The starting design was a 90-residue minibinder, modelled with its second and third helices against a bacterial target, the Phage-Barnase-EndoU-ColicinE5/D-RelE like nuclease 2 domain-containing protein.

Target sequence: MDIVSTISKNGISIRLTDERWKHIILMHPALENKQAQILSTVKNPEYIFKGKGEELLAVFALSKRSYIVVVYKETENDGFIITAYETTDKLWLFKKEIIWNKLS

Starting design: QKKKKKYSKAERKKLRKMYRQYRQQMKEYIRQFKQQNGQNPQQNPQAIAQFQSTVLDFLAFAIDFEAMMGDGGDDWWDDDDFFSFLFSLL

This is the structural model for those sequences.
Amino acid sequence: MDIVSTISKNGISIRLTDERWKHIILMHPALENKQAQILSTVKNPEYIFKGKGEELLAVFALSKRSYIVVVYKETENDGFIITAYETTDKLWLFKKEIIWNKLS
Amino acid sequence: QKKKKKYSKAERKKLRKMYRQYRQQMKEYIRQFKQQNGQNPQQNPQAIAQFQSTVLDFLAFAIDFEAMMGDGGDDWWDDDDFFSFLFSLL
């Protein structure tokens, strides 16, 4: 029963529970070997977007055309990863509200 | 260049119908949970934990579903208030 964690840009501990990890690899099998990338994306994103609810989307470019997106929620003093996916749909992704940008 | 060709029109319609059915099941599940546990759900911690896990599974599915559909179906889904409500249950 492994729980791993990272630290968000807000300095909040973000857990990746075994349950959420199992959901991620079930729905997105290509991420099976990218748990470390998932954690590092939350810690050192290129962008953070706002989701439709209260979730945040940490984003990192894997290539010129591909991004990893890690979806997480922060509570008062901790948080957790909800899901993660890869996308090549930059136009769809970048229509979302930007919360934070590494280049700013 | 068109980015909306991941799924045919018929496939998109079927997928959206499946999503709406799950969303409706979630609305009914939440209604039943509130009816069975009243307005103070903290009195049954095991029931709360299972309820929150179920809500979280739907949220994760809905987020994954939006990403899968991409830019090609941006107006099919407009329930930002429902998402905010669901997050308030966590």

Every structure here was computed, and each change in binding reflects how a prediction rated that variant's interface, with nothing measured.

Helix 2 supplied most of the contacts. At one end, the binder's S53 hydrogen-bonded to target E19, D57 formed a salt bridge with target R20, and L56 lay against target R20, F80 and I82. In the middle, A60 met target H23, I63 rested on target E55, V71 and T83, and D64 hydrogen-bonded to target H23, H28 and T83. Farther along, the binder's E66, A67 and loop residue D71 gathered around target W92. On helix 3, F87 covered the target's G53–E55 loop and reached its strand residues K73 and I82.

Trial 1 introduced F61W and I63E, and the variant was predicted to bind far worse than the starting design. The binder's F61 had only grazed the target, and tryptophan found no steady contact. Glutamate 63 left the isoleucine's patch for a salt bridge with target K96, and the binder adopted a different pose. A negative charge probably sat poorly between the target's nonpolar V71 and acidic E55, though neither mutation was tested alone.

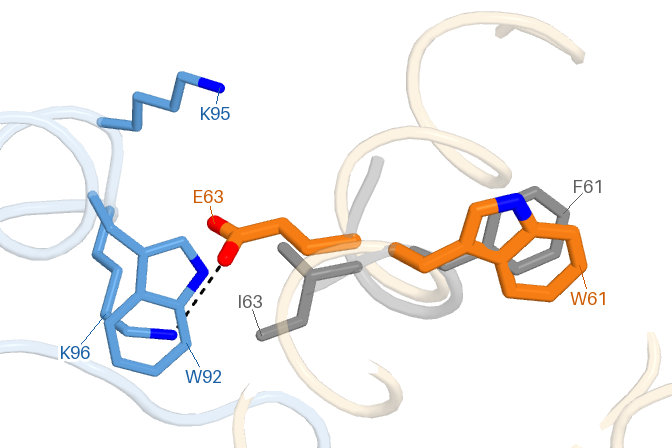
I63E and F61W near target W92, K95 and K96, with the old binder laid onto the new pose, old side chains in gray, new ones in orange and target residues in blue. In every panel, a dashed line is a polar contact in that particular model; the text goes by what most predictions agree on, which may be fewer bonds.

Trial 2 paired A67N with D71E, which I'd call a heavy loser for predicted binding. Asparagine 67 kept alanine's contact with target Y85 but lost target W92. The binder's D71 had touched target W92, paired with target K95 and made a backbone hydrogen bond to target D89, whereas glutamate held none of these. The binder's D64 also lost hydrogen bonds, suggesting that longer side chains here disturbed how the helix sat.

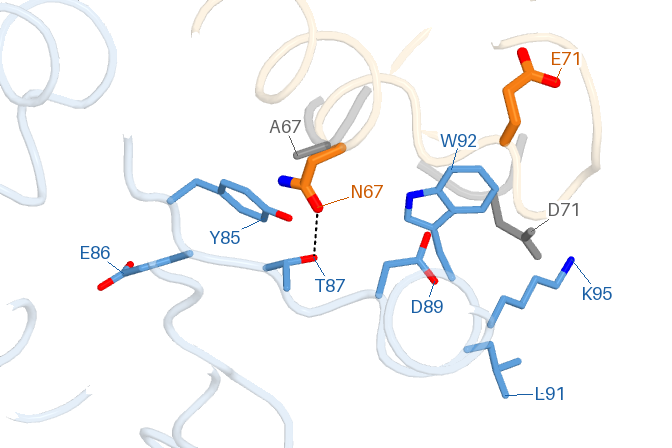
A67N and D71E with target Y85, D89, W92 and K95.

With W77F and D78M in trial 3, the binder was expected to bind about as avidly as the working design, still the original. Loop position 77 gave up its contact with target K52, while methionine 78 made one that aspartate had lacked. One contact may simply have replaced the other.

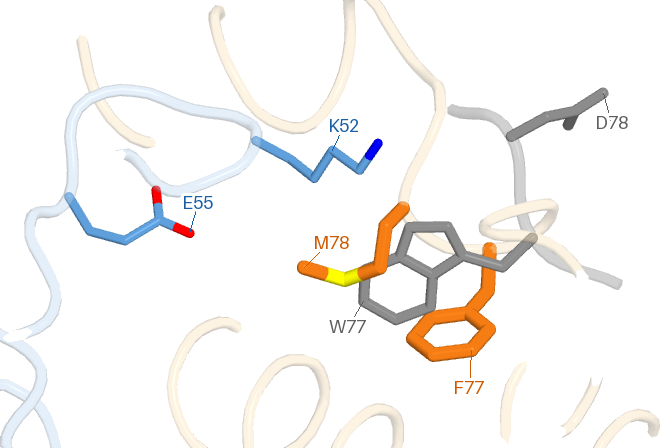
W77F and D78M beside target K52 and E55.

In trial 4, E66T and F87Y left the modelled association essentially unaltered. Threonine 66 lost the salt bridge to target K96 and only brushed target W92. Tyrosine 87 kept the phenylalanine's contacts and added a hydrogen bond to target E55. The effects may have cancelled or both been small, and neither mutation was kept.

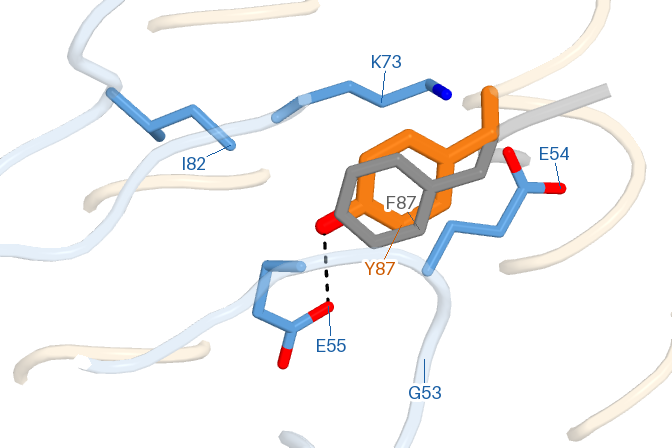
F87Y with target G53, E54, E55, K73 and I82.

Trial 5 combined A60K with F87Y, and the prediction was weaker binding. The pose changed: position 60, formerly against target H23, now paired with target D89 and touched target W92. Tyrosine 87 moved onto target K52, E55 and V71. Since that tyrosine had been tolerated in trial 4, the likelier cause was a long, charged lysine in a space suited to alanine.

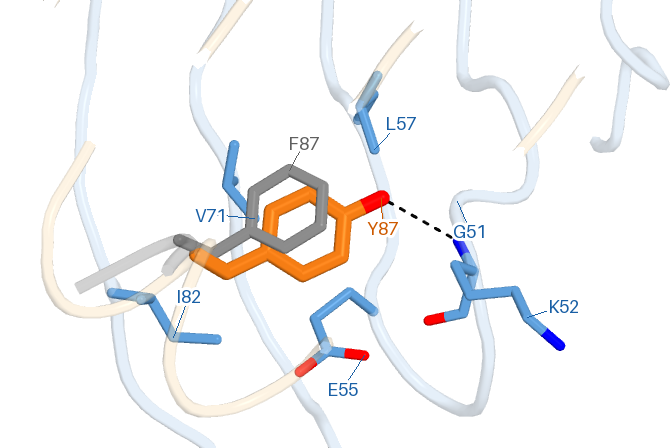
F87Y near target K52, E55 and V71, with the old binder laid onto the new pose.

When the binder carried S84M and L90V in trial 6, its predicted affinity rose. Serine 84 on helix 3 had made no steady contact, but methionine reached target G53 and E54. At the binder's tip, valine 90 settled against target F80, which leucine had only skimmed. The binder's A60 also gained target T83, and its F83 gained target E55. Glycine leaves the backbone exposed, so a flexible nonpolar side chain plausibly fitted well over that loop, although either mutation could have supplied the gain. Both entered the working design.

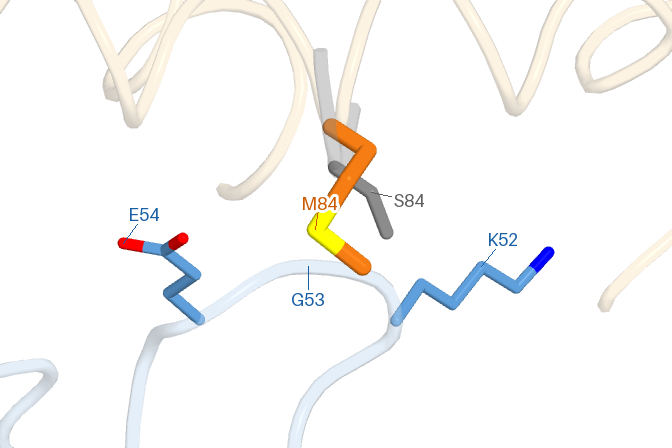
S84M beside target K52, G53 and E54.

For trial 7's variant, with D64E and A67R, the computed interface was far worse than the new working design's. Glutamate 64 kept the hydrogen bond to target H28 but lost the one to target T83. Arginine 67 still lay against target Y85 and W92, but the pose shifted. Its bulk may have pushed the helix away from where alanine let it sit.

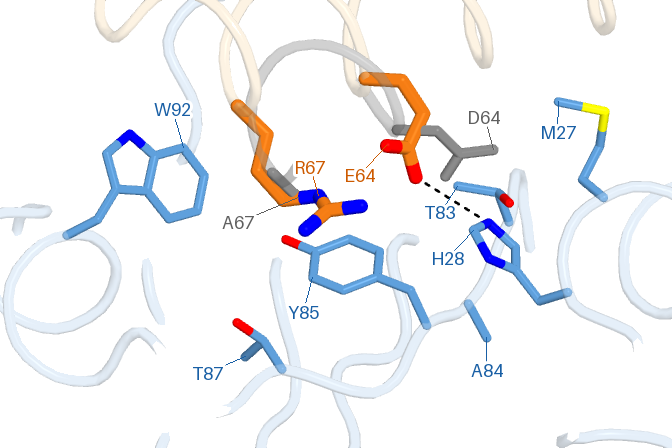
D64E and A67R with target H28, T83, Y85 and W92.

Trial 8 brought E66S and A67L, a pair I'd call a loser for predicted binding. Serine 66 gave up the salt bridge to target K96. Leucine 67 added target T87 to alanine's contacts, yet the binder's I63 and D64 both lost interactions with target T83. Extra contact at the end of the helix seemed to come at the expense of its middle.

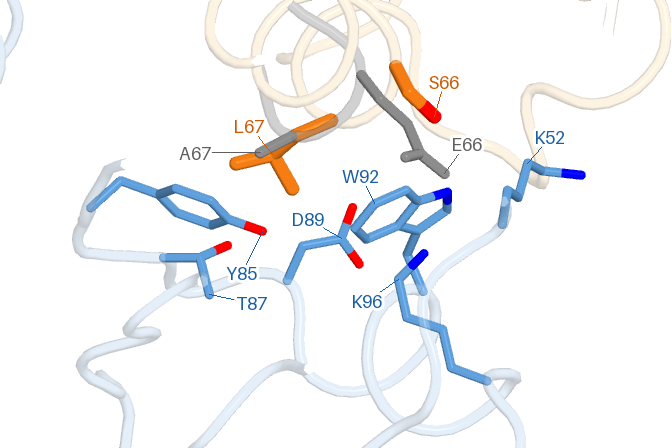
E66S and A67L with target Y85, T87, W92 and K96.

Trial 9's binder, with G72D and W77F, was expected to hold the target about as tightly as the working design. Loop position 72 had no steady contact before or after, and phenylalanine 77 leaned on target K52 as tryptophan had. The smaller ring appeared adequate, but the pair was not kept.

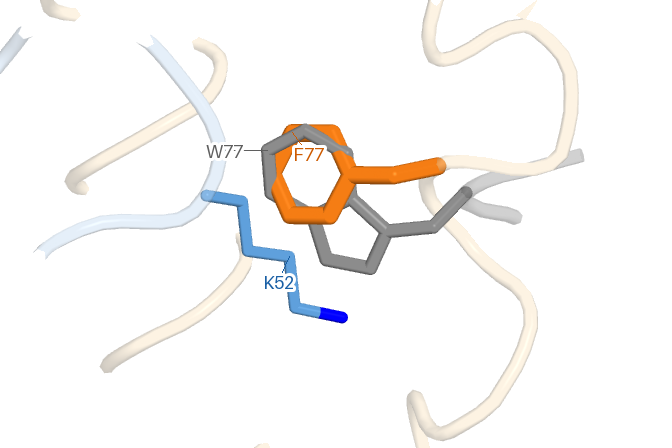
W77F beside target K52.

In trial 10, W77E and F87Q weakened the modelled association. Glutamate 77 lost contact with target K52 despite their opposite charges. Glutamine 87 hydrogen-bonded to target E54 and E55 but no longer covered target G53 and I82, and the binder's F83 and V90 lost contacts too. Polar bonds apparently could not make up for removing the two aromatic rings.

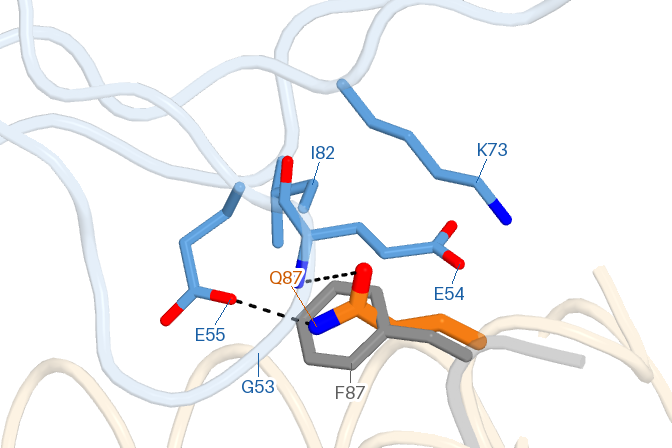
F87Q with target G53, E54, E55, K73 and I82.

Trial 11 made the mutations Q1T and W77Y, and predicted binding was about unchanged, so the working design stood. The binder's first residue lost a faint touch on target L91, while tyrosine 77 stayed on target K52. The exact ring at 77 again seemed to matter little.

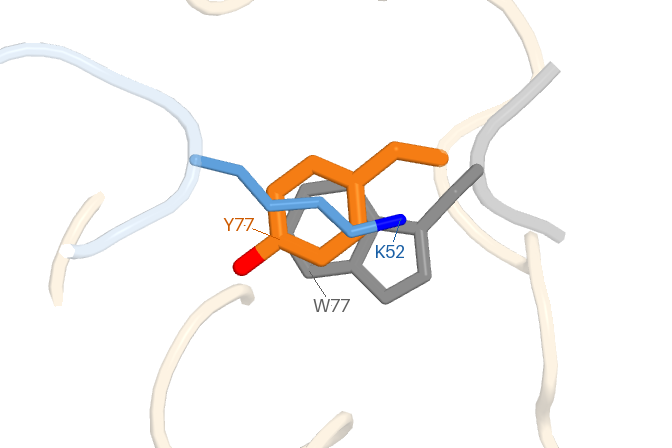
W77Y beside target K52.

With D57L and F87Y in trial 12, predicted affinity fell sharply. The binder's D57 had formed a salt bridge with target R20 and a hydrogen bond with target H23, and leucine scarcely reached either. Nearby, S53 lost its bond to target E19. Tyrosine 87 retained the ring's contacts and bonded to target E55, so the missing aspartate was the more plausible cause.

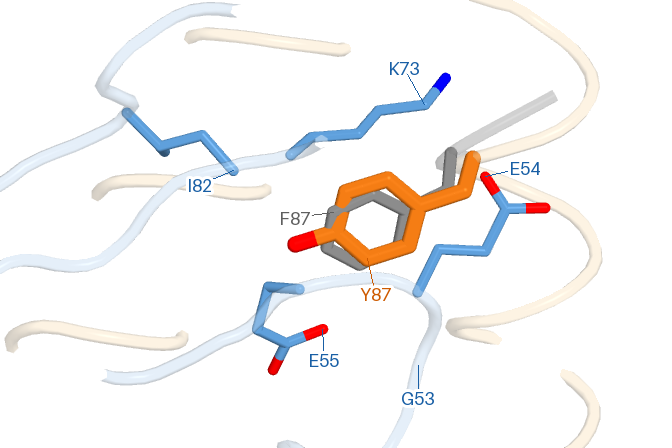
F87Y among target G53, E54, E55, K73 and I82.

Trial 13 tested L56M and I63K, and this variant was predicted to bind far worse. The binder's L56 had rested on target R20 and F80, and its I63 on target E55, V71 and T83. The variant could not be placed reliably, leaving no new contacts to interpret. Together with trial 1, it suggested that position 63 tolerated neither charge, though each trial included another mutation.

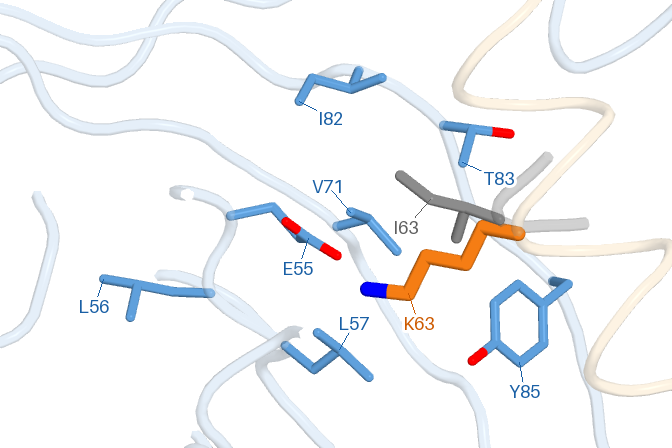
I63K near target E55, V71 and T83, with the variant laid onto the earlier design's pose.

Trial 14 joined K3R to F83W, and I'd call it a large loss for predicted binding. Binder position 3 lost only a glancing contact with target D89. On helix 3, F83 had lain over target K52, G53 and E55, whereas tryptophan moved to target G53, E54 and K73. The pose shifted and the binder's D64 lost its bond to target T83, perhaps because the larger ring displaced both helices.

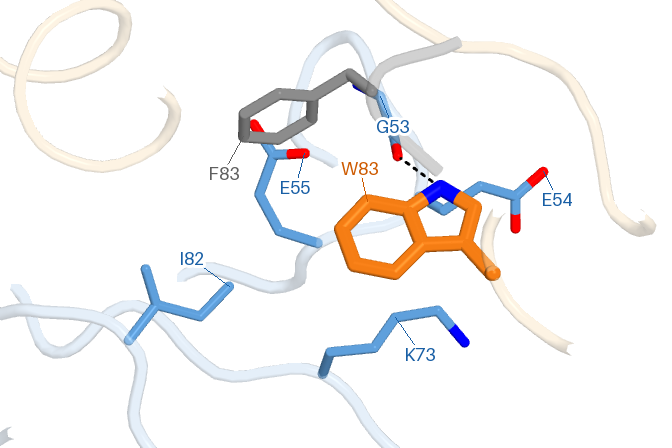
F83W near target G53, E54 and K73, with the old binder laid onto the new pose.

Carrying E66K and F87Y in trial 15, the binder was expected to bind less avidly than the working design. Lysine 66 still touched target W92 but lost the glutamate's contacts with target K52 and K96. Tyrosine 87 again kept its place and bonded to target E55. Putting a positive charge near two target lysines was the likely problem.

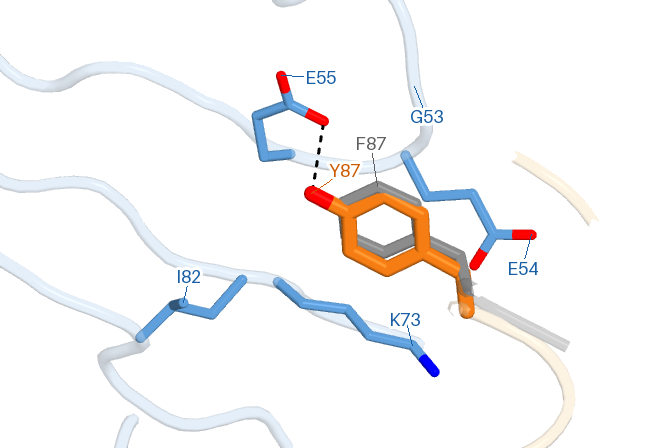
F87Y alongside target G53, E54, E55, K73 and I82.

In trial 16, D64E and E66D strengthened the modelled association. Glutamate 64 preserved the hydrogen bonds to target H28 and T83 and added close contact with the latter. The shorter aspartate 66 left target W92 and formed salt bridges with both K52 and K96 on the target. Both charges were conserved, so the gain probably came from better-matched reach, though neither mutation was isolated. The result also pointed toward A67R as the trouble in trial 7. D64E and E66D joined the working design.

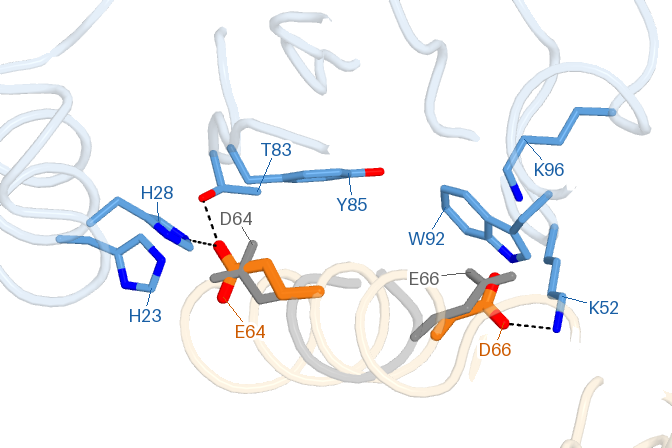
D64E and E66D with target H28, K52, T83, W92 and K96.

Trial 17 introduced K2P and K4N, and the prediction was essentially unchanged binding. Neither binder position had held a steady contact, and afterward asparagine 4 merely grazed target D89. This end of the chain seemed to contribute little, and the mutations were not kept.

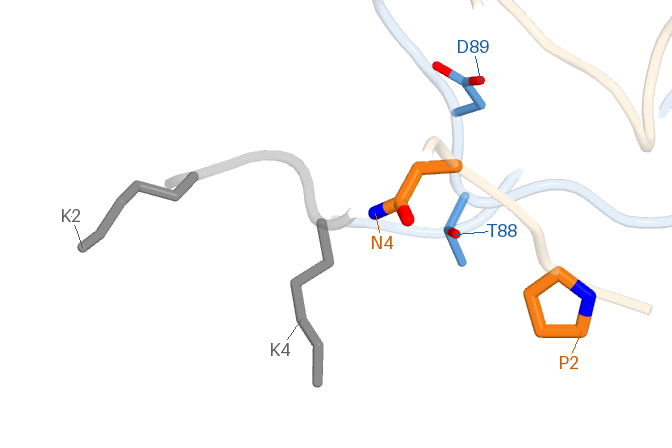
K2P and K4N with target T88 and D89, the old binder laid onto the new pose.

The best design overall came from trial 16 and carried D64E, E66D, S84M and L90V. It was predicted to bind better than the starting design, and its interface was modelled with confidence.

Final design: QKKKKKYSKAERKKLRKMYRQYRQQMKEYIRQFKQQNGQNPQQNPQAIAQFQSTVLDFLAFAIEFDAMMGDGGDDWWDDDDFFMFLFSLV

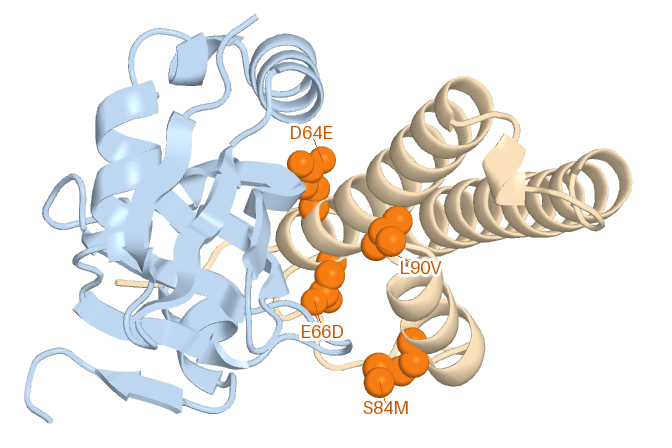
The whole final complex, with the target in pale blue, the binder in pale orange and side chains that differ from the start as orange spheres.

Along the binder's helix 2, the predictions favored acidic side chains interspersed with nonpolar ones. The acids were aspartate 57 for target R20 and H23, glutamate 64 for target H28 and T83, and aspartate 66 for target K52 and K96. Among them sat leucine 56 against target F80 and I82, isoleucine 63 against target V71, and small alanines at 60, facing target H23, and 67, facing target Y85 and W92. On helix 3, the predictions favored nonpolar cover for the target's K52–E55 loop from phenylalanines 83 and 87 and methionine 84, followed by valine 90 on target F80.

The binder's N-terminus and the choice of ring at 77 looked forgiving, and tyrosine at 87 was tolerated in one pairing. Because mutations always came in pairs, the warnings for individual positions are inferences. The predictions argued against a charge at binder position 63, larger residues at 60 or 67, losing the acid at 57, lysine at 66, tryptophan at 83, and replacing the rings at both 77 and 87 with polar side chains.